User: A tyrosine sits beside a tryptophan on a loop of my target, the DUF6985 domain-containing protein from Rhodopirellula. I have a 93-residue minibinder to start from.

Target: MTDAELVDAITKGDEIPIGYFDESPIKVKNDSVSTEEAIEALKNFLRLTSADRLADSRHPFAYYQFMVHECGNDLLGKQSGQLKEPTQVWEYVTPLHFYFAKSDDKMHVVLEANVAWYSHGMVMSWENGNTLVRVSEFDGTTTNDNPEYVFCTYKQEFNTKRS

Starting binder: GMDELIDFLRETKKDSDKGKIRRRSNAAAQYLEESEPEEITLEKLEAILELVHAMGRAEVLYEALLDILEEDPGLEAAREGAEKARAVVEADS

Backbone model:
Amino acid sequence: MTDAELVDAITKGDEIPIGYFDESPIKVKNDSVSTEEAIEALKNFLRLTSADRLADSRHPFAYYQFMVHECGNDLLGKQSGQLKEPTQVWEYVTPLHFYFAKSDDKMHVVLEANVAWYSHGMVMSWENGNTLVRVSEFDGTTTNDNPEYVFCTYKQEFNTKRS
Amino acid sequence: GMDELIDFLRETKKDSDKGKIRRRSNAAAQYLEESEPEEITLEKLEAILELVHAMGRAEVLYEALLDILEEDPGLEAAREGAEKARAVVEADS
Repeated sequence: MTDAELVDAITKGDEIPIGYFDESPIKVKNDSVSTEEAIEALKNFLRLTSADRLADSRHPFAYYQFMVHECGNDLLGKQSGQLKEPTQVWEYVTPLHFYFAKSDDKMHVVLEANVAWYSHGMVMSWENGNTLVRVSEFDGTTTNDNPEYVFCTYKQEFNTKRS
Repeated sequence: GMDELIDFLRETKKDSDKGKIRRRSNAAAQYLEESEPEEITLEKLEAILELVHAMGRAEVLYEALLDILEEDPGLEAAREGAEKARAVVEADS
């Protein structure tokens, strides 16, 4: 897509083929940040592929494992004990839409998704559109500002604390 | 009744465990929202009782179960759960 086509699409909230999700058409909307900066981050994100998604699987899987640990089989129910490998997590993730947020002078591409294991969904955030820096429940924040609820491990990967 | 229990569980915001009770409360609320009264198991009711008891509100579960039993007295899980919840409420009084 040309830059002009991307600007039009994200202004309207149109669906864009997303390589990270196997070219699935997913809504992308910019309501709140500079369109010029959003387009640059979006172009970076659109270069990602399903191979990148599979390589990232350990992060949403850690979120799943955290919820199983927090709530146990007694409360969380049907999903506990079913996921054995990180890549299986994507069978239980439903992307809803992407948007943009700026934090620390860096544009982020942000995904909101439903997940089968918890009602408060999942947020994933890519700094500059290409660096995954957040995987968490939806808590009203889109960046790495509340570490108690963040399961993304790109910057915290070498600190193997659970949560 | 049940609507009040679900509302209580959904409105839990923060506690001493930095969101653990909030997450468990939201999971419990989701289970109750998705379940018909006859689908609710005793195992789940015991877990929910432990949760609301830790928050000092076991009576909210007890009252919800009494409302279920008023409509359908034959639901064994609800009856047993109500007996357990009653015992907790009485022990705390």

How should I read your answers?

Reply: Every structure and outcome here is a computed prediction of the interface, not a laboratory measurement. Each design is compared with the working design, the best so far. Substitutions always refer to the binder.

User: What does R24E/E43D do, in helices 2 and 3?

Reply: It ranks lower than the start. One substitution reverses a charge and the other shortens an acid, but neither design has a reliable placement on the target, and the two effects can't be separated.

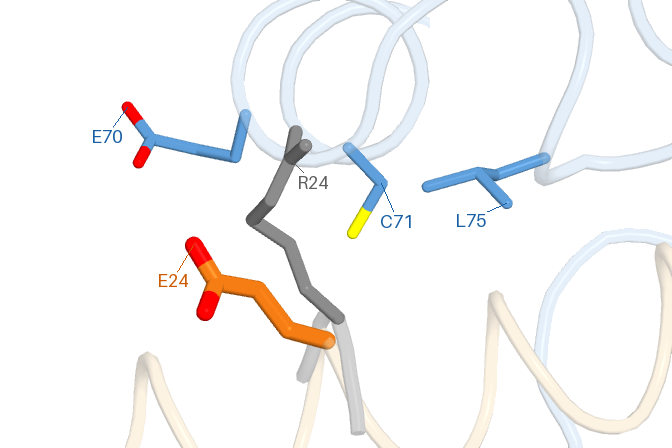
R24E near target E70, C71 and L75, with the old side chain gray, the new one orange and target residues blue. Throughout, dashed lines are the polar contacts of just the one model drawn; the description keeps to bonds found in a majority of the models.

User: And R23Y, in helix 2?

Reply: This design underperforms in silico. An aromatic ring replaces a flexible, positive side chain, but with docking uncertain before and after, contacts offer no explanation.

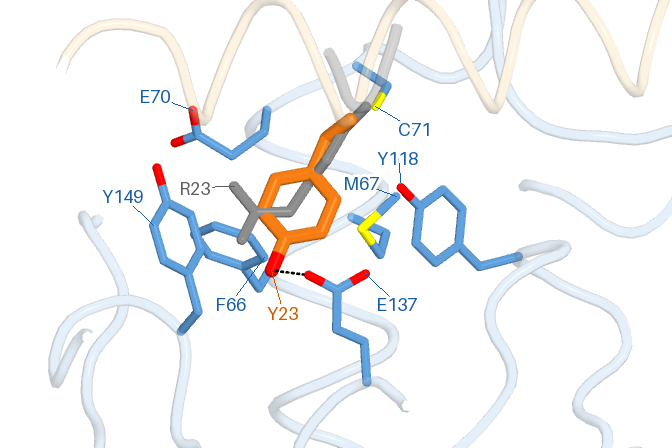
R23Y with target residues including F66, E70 and Y118.

User: What about E43N alone?

Reply: The ranking is about level, so the start remains the working design. Removing the charge while staying polar leaves the binder's placement unresolved.

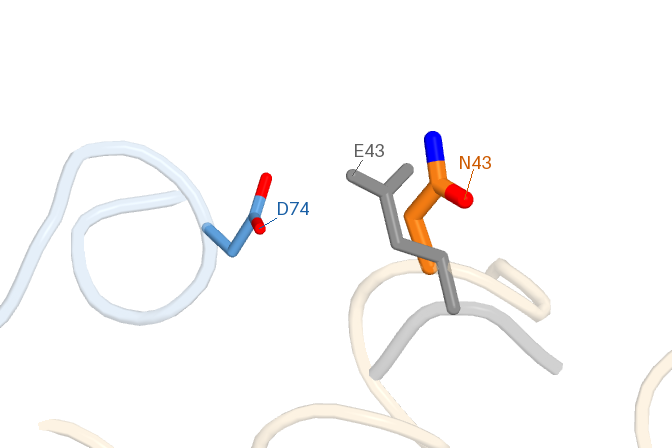
R23's fellow binder position 43, shown as E43N beside target D74.

User: How does R23K fare?

Reply: It ranks lower, again without a dependable pose. Lysine keeps the charge, so arginine's broad guanidinium group may matter, though that is a tentative inference.

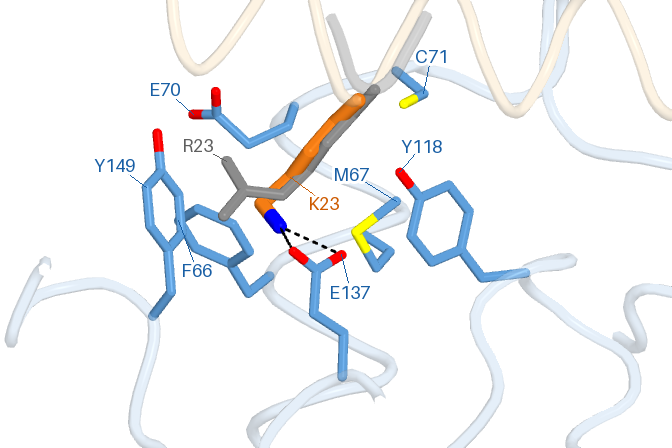
R23K with target residues including M67, E70 and E137.

User: And A29G, also in helix 2?

Reply: The design underperforms the start in silico, and its placement stays uncertain. Glycine tends to loosen helices, which could be the cost.

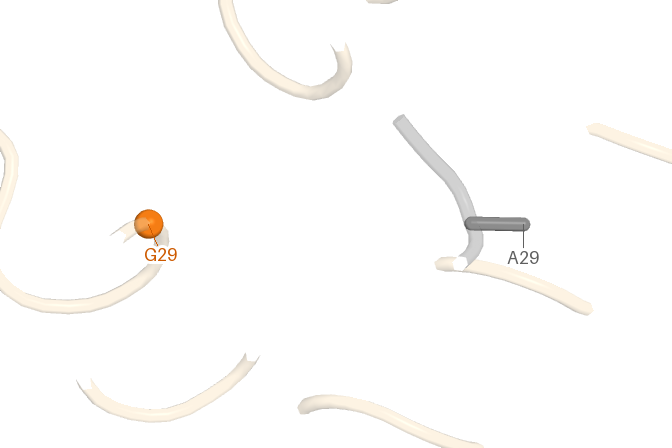
A29G, with the old binder laid onto the new pose and no target residue close enough to draw.

User: What happens with A27V, on the same helix?

Reply: It ranks higher and becomes the working design. A credible pose now emerges, with V27 nestled against target C71, L75, L76 and Y118. Valine's extra methyl groups probably fill this hydrophobic patch better than alanine can.

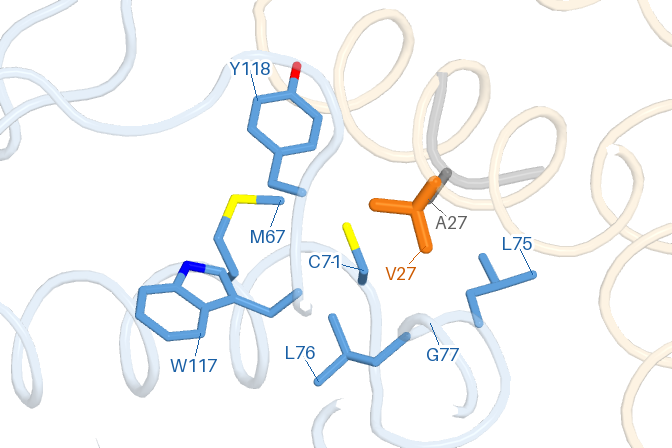
A27V among target residues including C71, L75, L76 and Y118.

User: What about E43I on that background?

Reply: It ranks far lower. Binder E43 lies against target D74, an awkward pairing of like charges, yet with isoleucine the pose becomes unreliable. The contacts don't explain this. Since asparagine makes little difference on the starting binder, the position may simply prefer a polar residue.

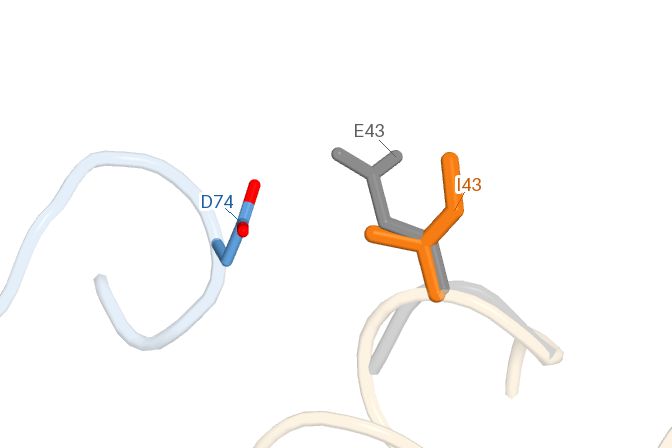
E43I beside target D74, with the variant laid onto the earlier design's pose.

User: And R23L?

Reply: This one underperforms in silico. In the working design, R23 rests on target F66, M67 and Y118 and forms salt bridges with E70 and E137. With leucine, no clear pose remains. Arginine seems to combine reach, packing and charge in a way that tyrosine, lysine and leucine don't.

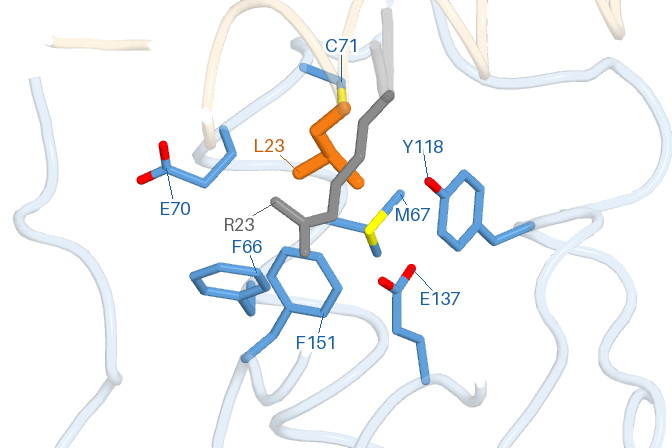
R23L with target residues including F66, E70, Y118 and E137.

User: What does E4L do, in helix 1?

Reply: It ranks far higher and is carried forward. E4 has no consistent contact with the target, whereas leucine settles against target L75. Binder F8 also gains packing on C71 and L75, and R23 on E70.

In exchange, binder R10 loses its hydrogen bond to S119, R23 its salt bridge to E137, and R24 its packing on C71. Drawing helix 1 onto the hydrophobic patch apparently outweighs those losses.

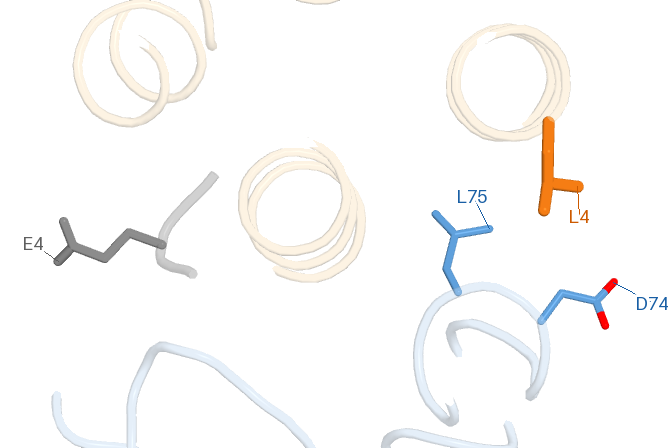
E4L near target D74 and L75, with the old binder laid onto the new pose.

User: How about R24M?

Reply: The design ranks lower. R24 donates a hydrogen bond to the backbone of target E70, while methionine only grazes E70 and C71. Its side chain has no equivalent donor, which is the likely cost.

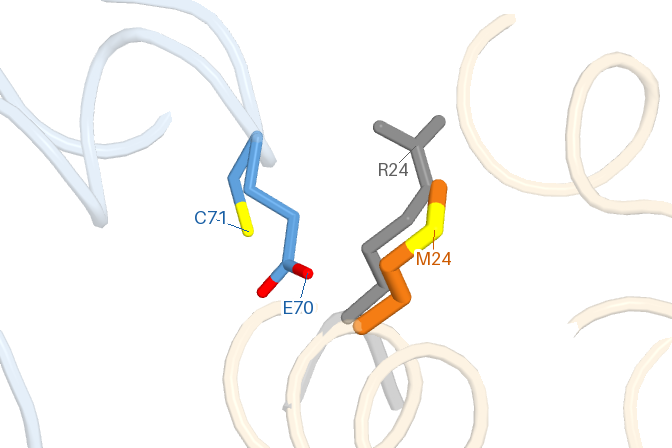
R24M beside target E70 and C71.

User: And Q30M/I40L?

Reply: The pair outperforms the working design in silico and takes its place. In helix 2, Q30 lies against target Y118 and hydrogen-bonds to the backbone of S119. Methionine gives up that bond but spreads across W117, Y118 and S119, and its flexible, nonpolar chain plausibly suits those aromatics. Position 40, in a loop, has no lasting target contact with either residue. Because the substitutions come together, neither can take sole credit.

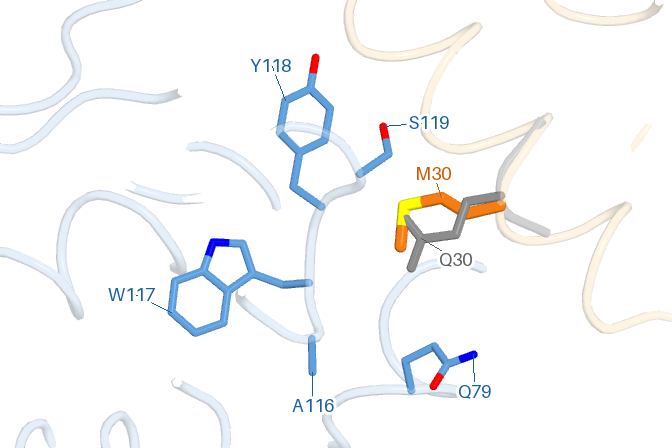
Q30M with target residues including W117, Y118 and S119.

User: What about A28W, in helix 2?

Reply: It ranks far lower. A28 just brushes target L75, and tryptophan finds no stable contact. Binder L4 and F8 both lose L75, and R23 loses its packing on E70, although R24 gains some there. The bulky ring may be displacing helix 1 from the patch.

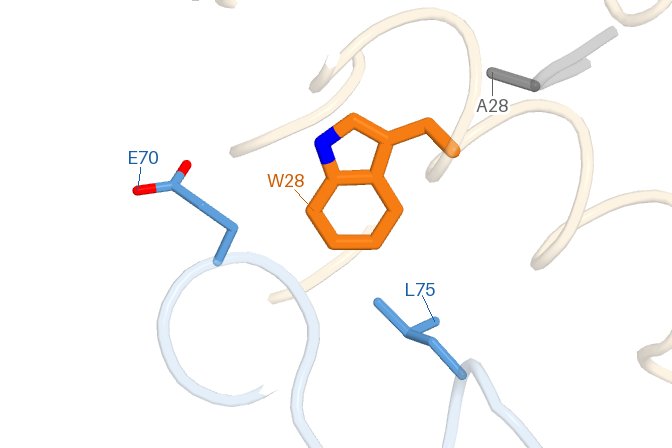
A28W near target E70 and L75, with the old binder laid onto the new pose.

User: How does F8Q/V27R compare?

Reply: It underperforms in silico by a wide margin. In helix 1, Q8 still touches target C71 and hydrogen-bonds to its backbone, but lacks phenylalanine's contact with L75. R27 keeps C71 and L75 but loses L76 and Y118.

Elsewhere, binder L4 and Y31 come off L75 and E34 loses its packing on Q79, while E39 gains a salt bridge to K78. Polar groups probably suit this hydrophobic center poorly, though the loss can't be assigned to either substitution alone.

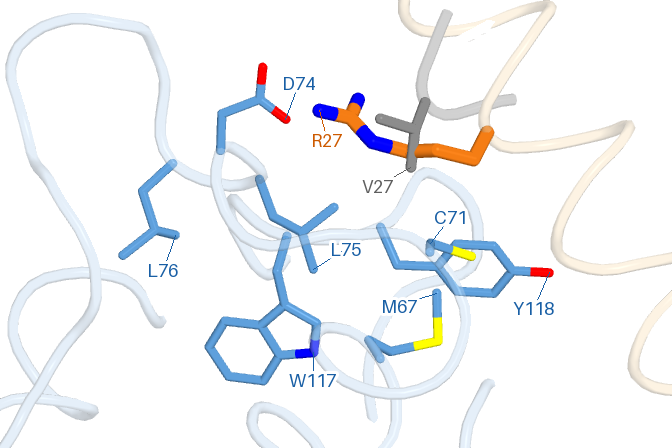
V27R among target residues including C71, L75, L76 and Y118.

User: And K20Y, in helix 2?

Reply: That design ranks far lower. K20 lies against target E70, and with tyrosine the binder has no trustworthy placement. A flexible, positive side chain may suit that acidic neighbor better than a ring does.

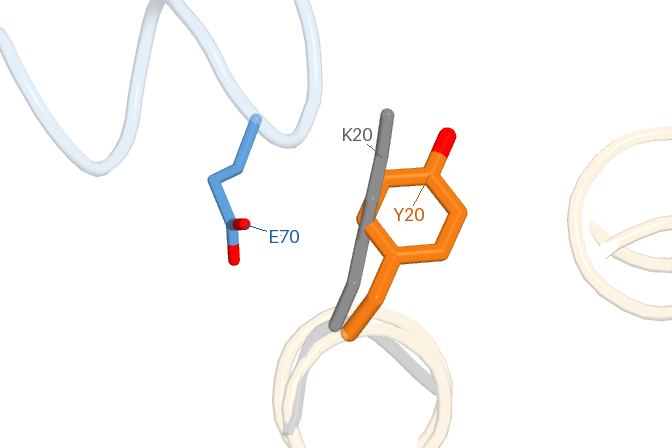
K20Y beside target E70, with the variant laid onto the earlier design's pose.

User: What does R24P do?

Reply: It underperforms heavily in silico, and the pose becomes uncertain. Proline can't supply arginine's hydrogen bond to the backbone of target E70, and it probably also distorts helix 2, which carries most of the interface.

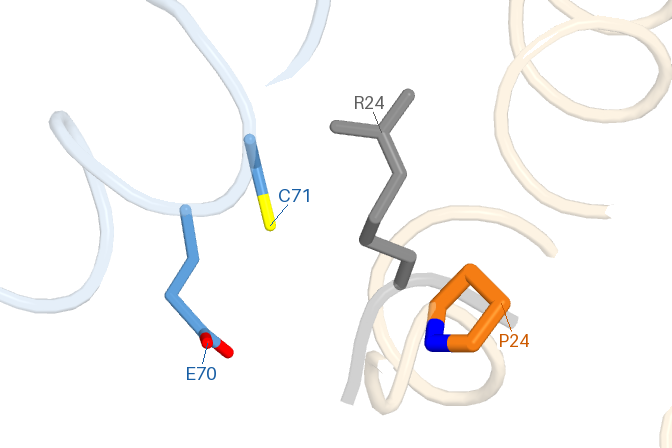
R24P near target E70 and C71, with the variant laid onto the earlier design's pose.

User: And A28E?

Reply: It also ranks far lower. Alanine's light touch on target L75 gives way to an unresolved pose. Taken with the tryptophan result, this suggests little room for a larger side chain here, and a charge beside leucine may add to the penalty.

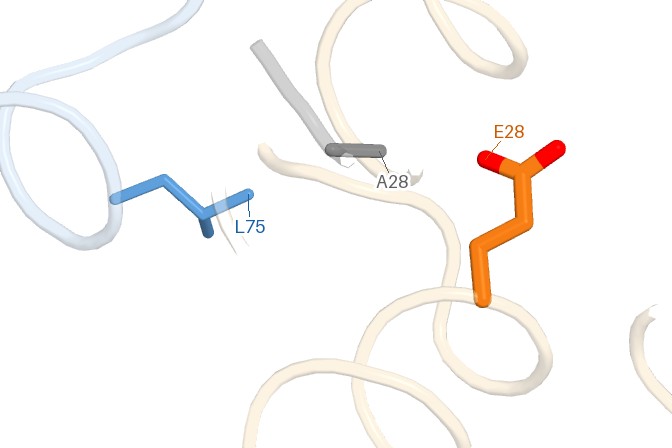
A28E near target L75, with the variant laid onto the earlier design's pose.

User: Which design is best overall?

Reply: The one carrying E4L/A27V/Q30M/I40L. It ranks far higher than the start and has a confidently predicted interface, though whether it really binds is unknown.

Final binder: GMDLLIDFLRETKKDSDKGKIRRRSNVAAMYLEESEPEELTLEKLEAILELVHAMGRAEVLYEALLDILEEDPGLEAAREGAEKARAVVEADS

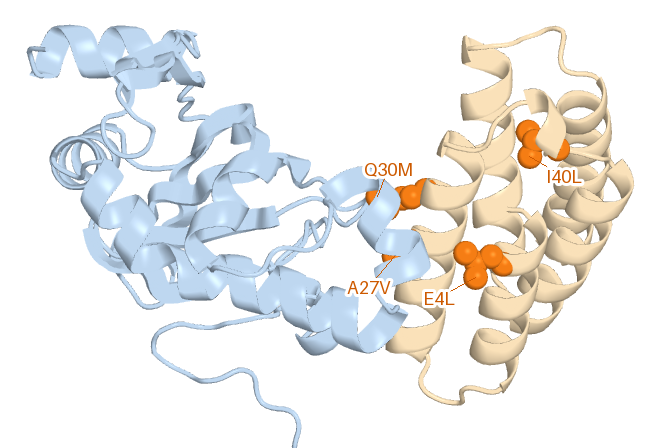
The whole final complex, with the target pale blue, the binder pale orange and side chains that differ from the start as orange spheres.

User: So what does this target want from a binder?

Reply: The predictions favor nonpolar cover for the patch formed by target C71, L75, L76 and Y118. Binder V27 supplies a compact side chain at its center, L4 and F8 reach in from helix 1, and Y31 spans L75 and K78. M30 lies along the target's aromatic loop, although its benefit is seen only together with L40.

Around that core, they favor long, positive side chains at binder positions 20, 23 and 24, facing target E70, with arginine preferred at 23 and 24. The modelled rim also has binder R22 pairing with E137, R22 and N26 hydrogen-bonding to Y118, and E34 engaging K78 and Q79, though no substitution tests these.

They favor keeping alanine at 28 and a polar residue at 43. What they disfavor is bulk or charge at 28, polar replacements at 8 and 27 together, loss of the basic side chains facing E70, and helix-weakening residues in helix 2, such as proline at 24 or glycine at 29.